A tryptophan sits at the edge of a short serine-proline-glutamine loop in the binding site of our target, a bacterial hypervirulence-associated TUDOR domain-containing protein. The binder is a nanobody, numbered sequentially along its chain. All structures and effects on binding here are a prediction model's estimates, and none is measured.

Target: MTKNLKKGDQVEWNSPQGEVKGTVEKKLTEPTDIKGHHVAASQDNPEYLVESDKTGKEAAHHPESLTKIDED

Starting nanobody: EVQLVESGGGLVQPGGSLRLSCAASGRDFDLAAMGWFRQAPGKGRELVASIEPPPFPTYYPDSVEGRFTISRDNAKRMVYLQMNSLRAEDTAVYYCAAHLRSASGTNENYWGQGTQVTVSS

This is the structural model for those sequences.
């Protein structure tokens, strides 16, 4: 099931650092270059730019790689 | 499924350099967070470098920061570890790792066979 994520949502993903938490910064719905690297996003296959709480750095993740964290 | 094959290990003198390579095959390489781990005899496995999907942010523990550099080439399905200023305590088997999440949210970690790095006078 495709997740419906928005800017500000808390998410987590699997990494060599363990499960890393971060914040959704932007939904990518078209091919985009980020810092000189191509991200092949589209309206049918969106990706999310997410900022890591651990490193403060951003990466583009597919929705299936992310789990939304429920907050109180 | 992801299959990983490491290469580039060997014997090197303290202060020397080595470049490790990891060839990935299978599906979903572009989705994976990739890393290098090492395990010295009698010790637990420890992370030495990680790299995320584009734009490829990296993380290093203090023990290797400034000496090791991870990189990846998604077109060639390769991950690299450049190791400079090597020390005897860097002696270990080095493993390439791929970290994915299944559609059901289950973590899937894949490992290579390892490549030996020995730093000795």
């Amino acid at each position: 099931m495709t997740k419906n994520l928005k800017k500000g949502d808390q998410v987590e993903w699997n990494s060599p650092q363990g499960e890393v938490k971060g914040t959704v910064e932007k939904k990518l719905t078209e091919p985009t270059d980020i810092k000189g690297h191509h991200v092949a996003a589209s309206q049918d296959n969106p990706e999310y730019l997410v900022e890591s709480d651990k490193t403060g750095k951003e990466a583009a993740h597919h929705p299936e790689s992310l789990t939304k964290i429920d907050e109180d | 499924e992801v299959q990983l094959v490491e290469s580039g290990g060997g014997l090197v003198q303290p202060g020397g350099s080595l470049r490790l390579s990891c060839a990935a095959s299978g599906r979903d390489f572009d989705l994976a967070a990739m890393g290098w781990f090492r395990q010295a005899p009698g010790k637990g496995r420890e992370l030495v470098a990680s790299i995320e999907p584009p734009p490829f942010p990296t993380y290093y523990p203090d023990s290797v920061e400034g000496r090791f550099t991870i990189s990846r080439d998604n077109a060639k399905r390769m991950v690299y570890l450049q190791m400079n200023s090597l020390r005897a305590e860097d002696t270990a088997v080095y493993y390439c790792a791929a970290h994915l999440r299944s559609a059901s949210g289950t973590n899937e970690n894949y490992w290579g066979q390892g490549t030996q790095v020995t730093v000795s006078s």

Substitutions are always in the binder. Each design is made from and compared with the baseline, the best design so far.

Problem: In CDR2, F56 rests on target H37, and P57 on target K57 and A59. Do F56->Y and P57->G make the association less stable?

Solution: Yes, predicted association becomes much less stable, with no reliable pose. Trading rigid proline for glycine may loosen the loop, though the added hydroxyl could also be responsible.

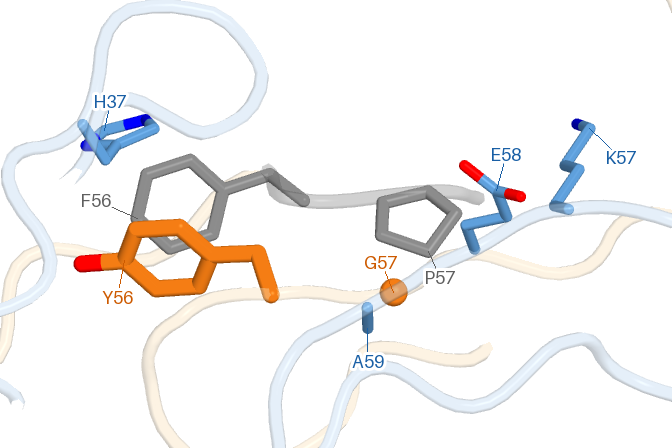
P57->G and F56->Y near target H37, K57 and A59, with old side chains gray, new ones orange and target residues blue. In every panel, a dashed line is a polar contact in that particular model; the text goes by what most predictions agree on, which may be fewer bonds.

Problem: Binder L31 touches target H62, S50 touches P16 and hydrogen-bonds to Q17, and Y59 lies against Q17. Binder R101 contacts W13 and S65, pairs with E19 and hydrogen-bonds to T67. Tell me if L31->P, S50->P, Y59->A and R101->Y compromise binding.

Solution: Yes, predicted binding is severely compromised, and the model cannot place the binder confidently. The prolines may distort the backbone and tyrosine lacks arginine's charge, but these effects cannot be separated.

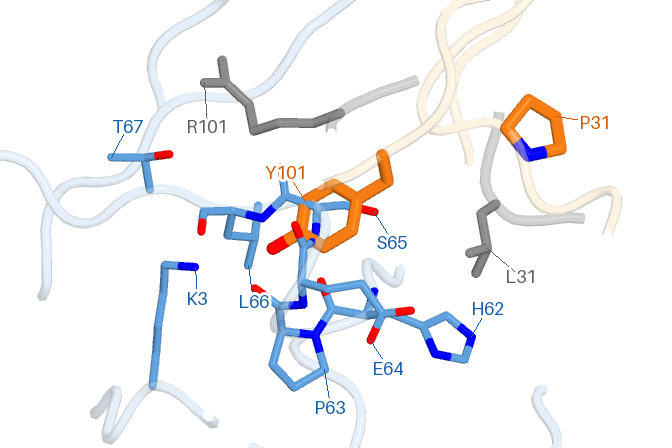
R101->Y and L31->P, laid onto the baseline pose, near target H62, S65 and T67.

Problem: Binder P57 lies against target K57 and A59, while binder T58 makes a backbone hydrogen bond to that lysine. Should I prioritize P57->W with T58->W?

Solution: No, deprioritize the pair; predicted binding falls sharply. No convincing pose emerges, perhaps because adjacent tryptophans are too bulky where CDR2 runs close to the target.

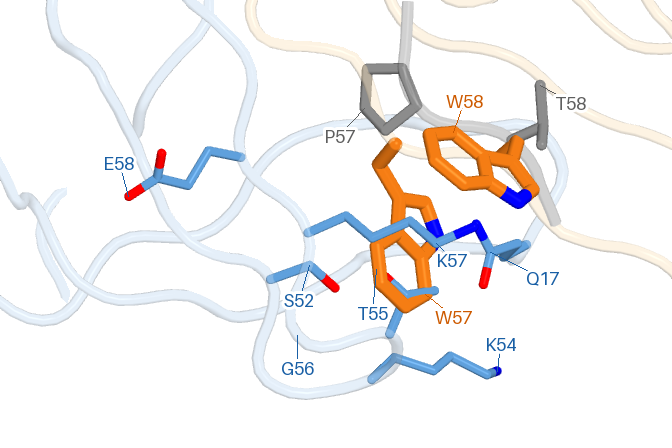
P57->W and T58->W, laid onto the baseline pose, near target T55, K57 and E58.

Problem: Binder S50 and Y59 both contact target Q17, L100 makes a backbone hydrogen bond to N14, and N107 touches N14 and hydrogen-bonds to E19. Classify the effect of S50->D, Y59->E, L100->I and N107->H on binding.

Solution: Greatly decreased in the prediction, with no dependable pose. Burying acidic groups beside target P16 and Q17 could be costly, although no substitution is isolated.

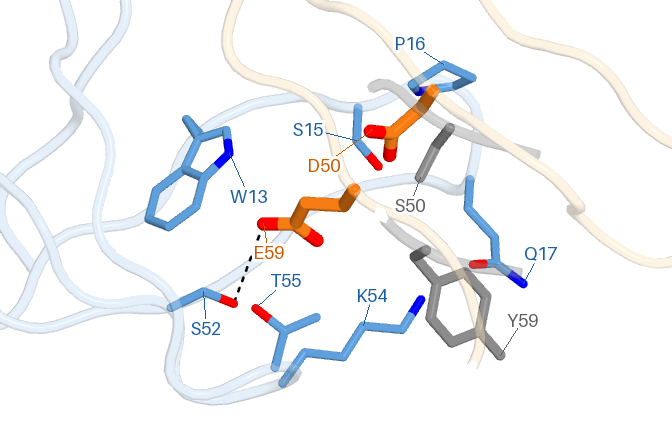
Y59->E and S50->D near target P16 and Q17.

Problem: In CDR3, N107 touches target N14 and hydrogen-bonds to E19. Does N107->D make the association less stable?

Solution: No, computed stability is about the same, and the baseline stays. Aspartate keeps the N14 contact but brings negative charge near E19. New hydrogen bonds, from binder E52 to target S15 and Q17 and from binder R101 to the E12 backbone, may compensate.

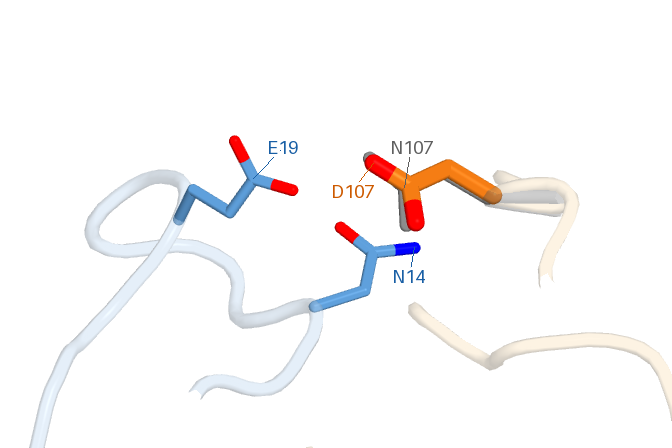
N107->D beside target N14 and E19.

Problem: In CDR2, E52 lies against target W13 and hydrogen-bonds to it. Tell me if E52->N compromises binding.

Solution: Yes, modelled binding is badly compromised, leaving no trustworthy pose. Asparagine is shorter and neutral, so it probably cannot match glutamate's reach or strength in accepting a hydrogen bond from the indole.

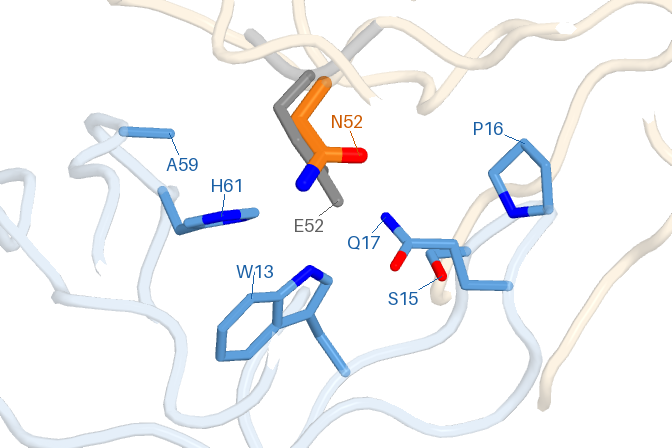
E52->N, laid onto the baseline pose, near target W13, S15 and Q17.

Problem: Binder G35, in CDR1, only grazes target P16. Should I prioritize G35->L?

Solution: No, deprioritize it; expected binding drops steeply and the pose becomes uncertain. Leucine probably crowds the space P16 occupies against the binder.

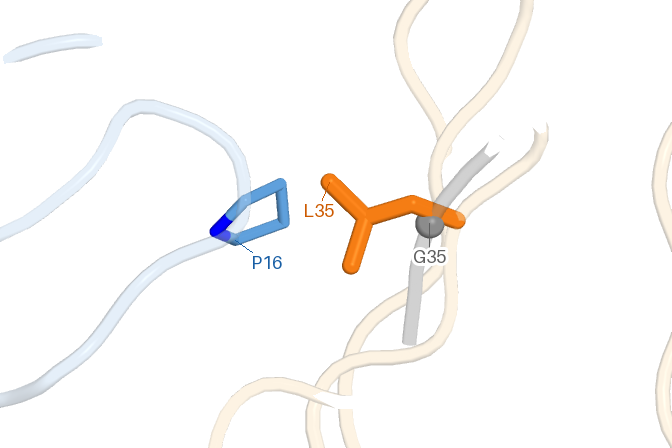
G35->L beside target P16.

Problem: Binder Y59, in CDR2, rests against target Q17. Classify the effect of Y59->H on binding.

Solution: Essentially unchanged in the model, so tyrosine stays. Histidine also rests on Q17, suggesting that a smaller ring serves equally well.

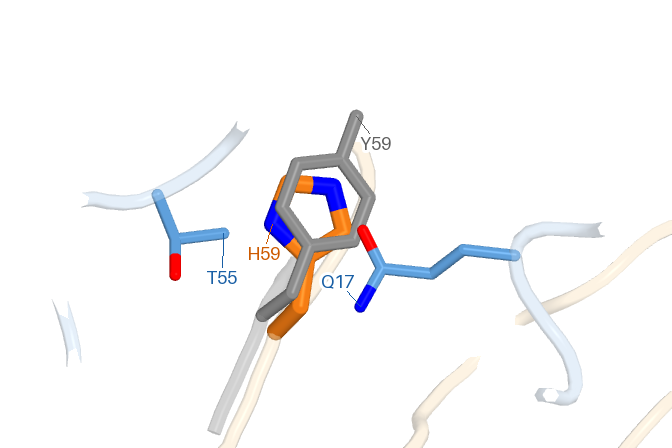
Y59->H near target Q17 and T55.

Problem: A33 in CDR1 contacts target S15, and S102 in CDR3 brushes target E64. Do A33->G and S102->T make the association less stable?

Solution: No, predicted stability is about the same, and neither is kept. Glycine gives up S15 and just reaches P16, while threonine still only brushes E64. These small contacts may matter little.

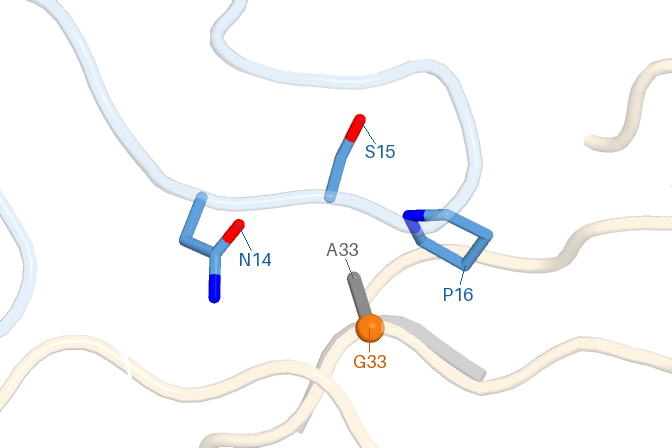
A33->G near target N14, S15 and P16.

Problem: Binder A33 sits against target S15. Tell me if A33->S compromises binding.

Solution: It doesn't; it strengthens predicted binding, and this design becomes the baseline. Serine still sits against S15, so that contact alone does not explain the gain. A small hydroxyl may suit this polar stretch of the target.

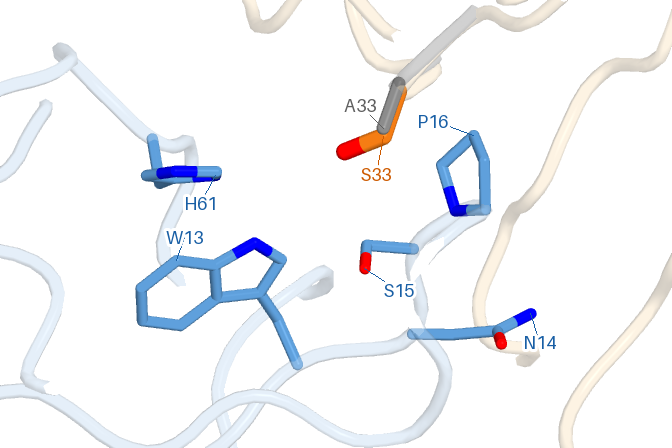
A33->S near target N14, S15 and P16.

Problem: In CDR2, P53 touches target H61, and P54 shares a backbone hydrogen bond with A60. In CDR3, H99 covers target N14, S15 and P16, while E108 grazes N14. Should I prioritize P53->V, P54->E, H99->F and E108->L together?

Solution: Yes, prioritize them; predicted binding rises, and all four enter the baseline. Each keeps its contacts, while binder P55 gains target A59 and binder S50 loses its hydrogen bond to Q17. Phenylalanine may cover P16 better, or CDR2 may settle better with fewer prolines, but credit belongs to the set.

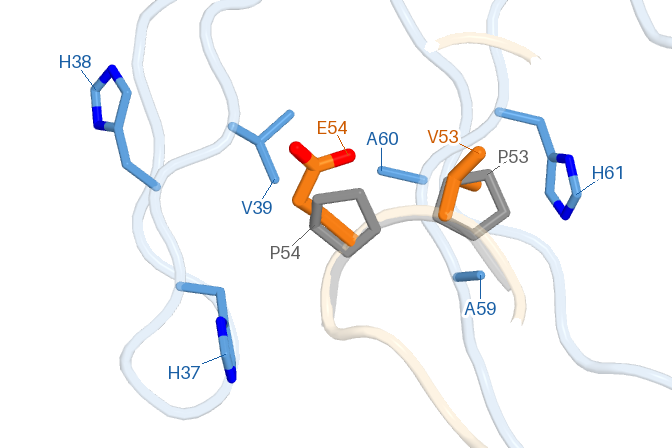
P54->E and P53->V near target A59, A60 and H61.

Problem: Binder Y59 touches target Q17. Binder R101 now forms salt bridges with target E12 and E19, contacts W13 and S65, and hydrogen-bonds to T67. Classify the effect of Y59->F with R101->F on binding.

Solution: Decreased, according to the model. F59 keeps Q17, while F101 lies against E12, W13, N14 and S65 without salt bridges or the T67 bond. Losing arginine's polar contacts is the likelier cause, though it is not tested alone.

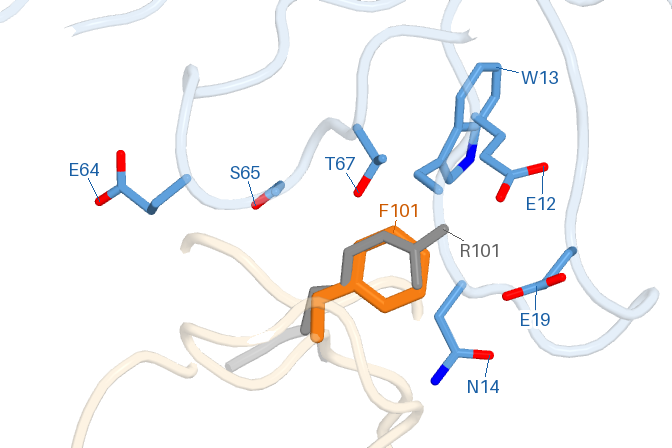
R101->F near target E12, W13, E19 and T67.

Problem: In the present baseline, binder N107 simply touches target N14. Does N107->D make this association less stable?

Solution: No, modelled stability is again about the same, and asparagine stays. Aspartate keeps N14 and sits near the like-charged E19, while binder R101 trades its E12 salt bridge for a hydrogen bond to that residue's backbone. The changes appear to have little net effect.

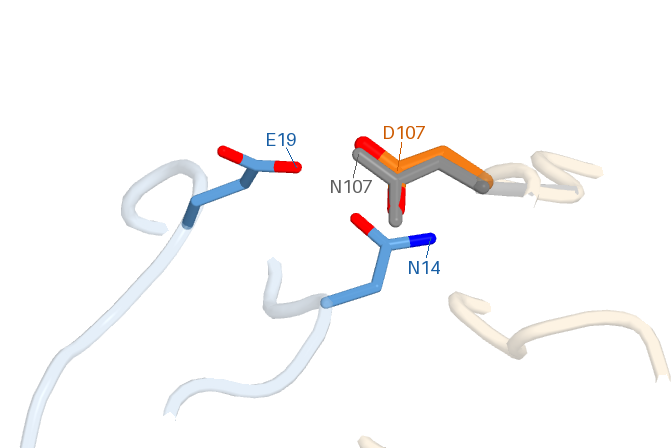
N107->D next to target N14 and E19.

Problem: Binder Y59 lies on target Q17, and binder N107 on target N14. Tell me if Y59->V with N107->Y compromises binding.

Solution: It doesn't; predicted binding strengthens, and both join the baseline. V59 barely reaches Q17 and T55, but Y107 spreads over W13, N14 and E19 and hydrogen-bonds to E12. Binder S50 regains its Q17 bond, while R101 gives up its salt bridges, bonds to the E64 backbone and touches L66. Tyrosine's broad contact is a plausible cause, though valine may contribute.

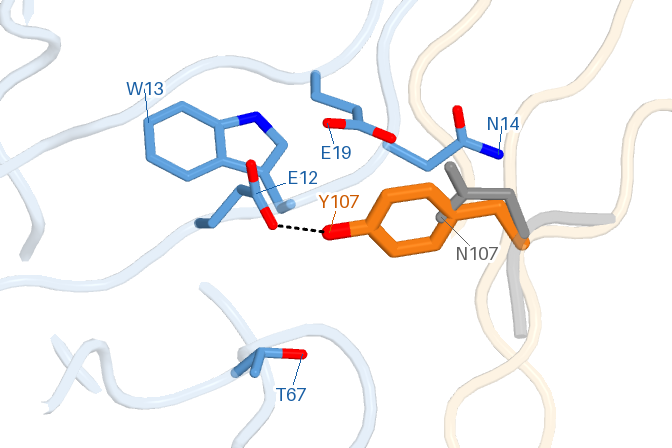
N107->Y near target E12, W13, N14 and E19.

Problem: Binder S50 contacts target P16 and Q17, and P55 nestles against I34, K35, H37 and A59. Binder L100 makes a backbone bond to N14, and Y107 spans E12, W13, N14 and E19. Should I prioritize S50->T, P55->R, L100->S and Y107->R?

Solution: No, deprioritize them; computed binding falls a long way. T50 keeps only P16, R55 swaps proline's packing for a bond to the H38 backbone, and S100 retains its N14 bond. R107 forms a salt bridge with E19 but leaves E12 and W13.

Binder S33 loses a hydrogen bond to the N14 backbone, V53 leaves H61, and E54 loses its A60 backbone bond while nearing the like-charged target E47. CDR2 seems to slip out of place, though no single substitution can be blamed.

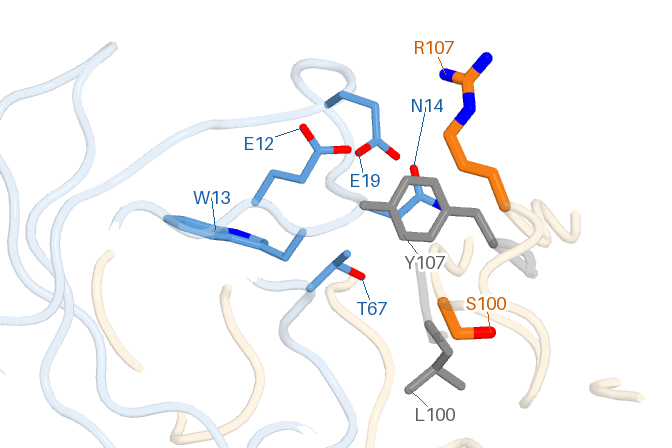
Y107->R and L100->S near target E12, W13, N14 and E19.

Problem: Binder E54, in CDR2, shares a backbone hydrogen bond with target A60. Classify the effect of E54->Y on binding.

Solution: Sharply decreased in the prediction. Tyrosine keeps the A60 bond, lies against I34, H37, H38 and V39, and hydrogen-bonds to the backbone of I34, H37 and H38. These added contacts do not explain the loss.

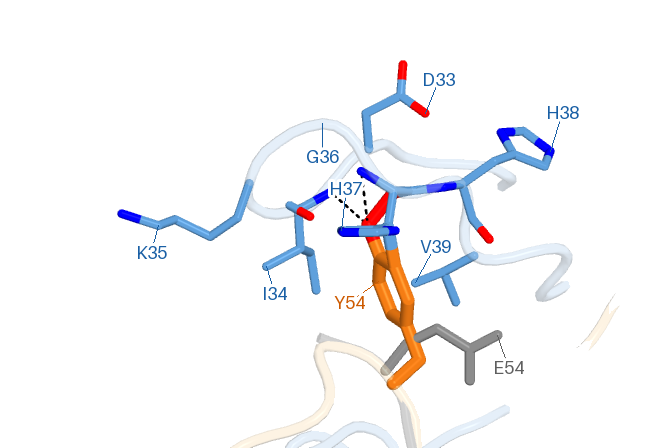
E54->Y near target I34, H37, H38 and V39.

The best design carries A33->S, P53->V, P54->E, Y59->V, H99->F, N107->Y and E108->L. It has a confidently modelled interface and is predicted to bind far better than the start.

Final nanobody: EVQLVESGGGLVQPGGSLRLSCAASGRDFDLASMGWFRQAPGKGRELVASIEVEPFPTVYPDSVEGRFTISRDNAKRMVYLQMNSLRAEDTAVYYCAAFLRSASGTYLNYWGQGTQVTVSS

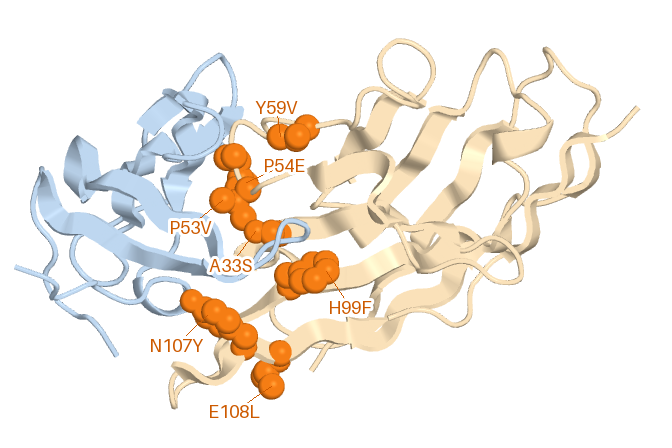
The final complex, with the target pale blue, the binder pale orange and side chains that differ from the start as orange spheres.

For this target, the predictions favor a close fit around the loop following W13. Binder F37, L47 and F99 give target P16 a hydrophobic surround, with G35 leaving room. Small hydroxyl side chains at binder 33 and 50 bond to the N14 backbone and Q17, and glutamate at 52 bonds to W13.

In CDR2, they favor keeping the backbone bonds from binder 54 and 58 to target A60 and K57, with P55, F56 and P57 packed between. Position 59 appears more tolerant. In CDR3, they favor arginine at 101 reaching target T67, tyrosine at 107 covering W13, N14 and E19, and hydrogen bonds to N14 from binder 100, 108 and 109.

They argue against leucine at binder 35, asparagine at 52 and tyrosine at 54. Replacing S50, P55, P57 or R101 also looks risky, although that evidence comes only from combined substitutions.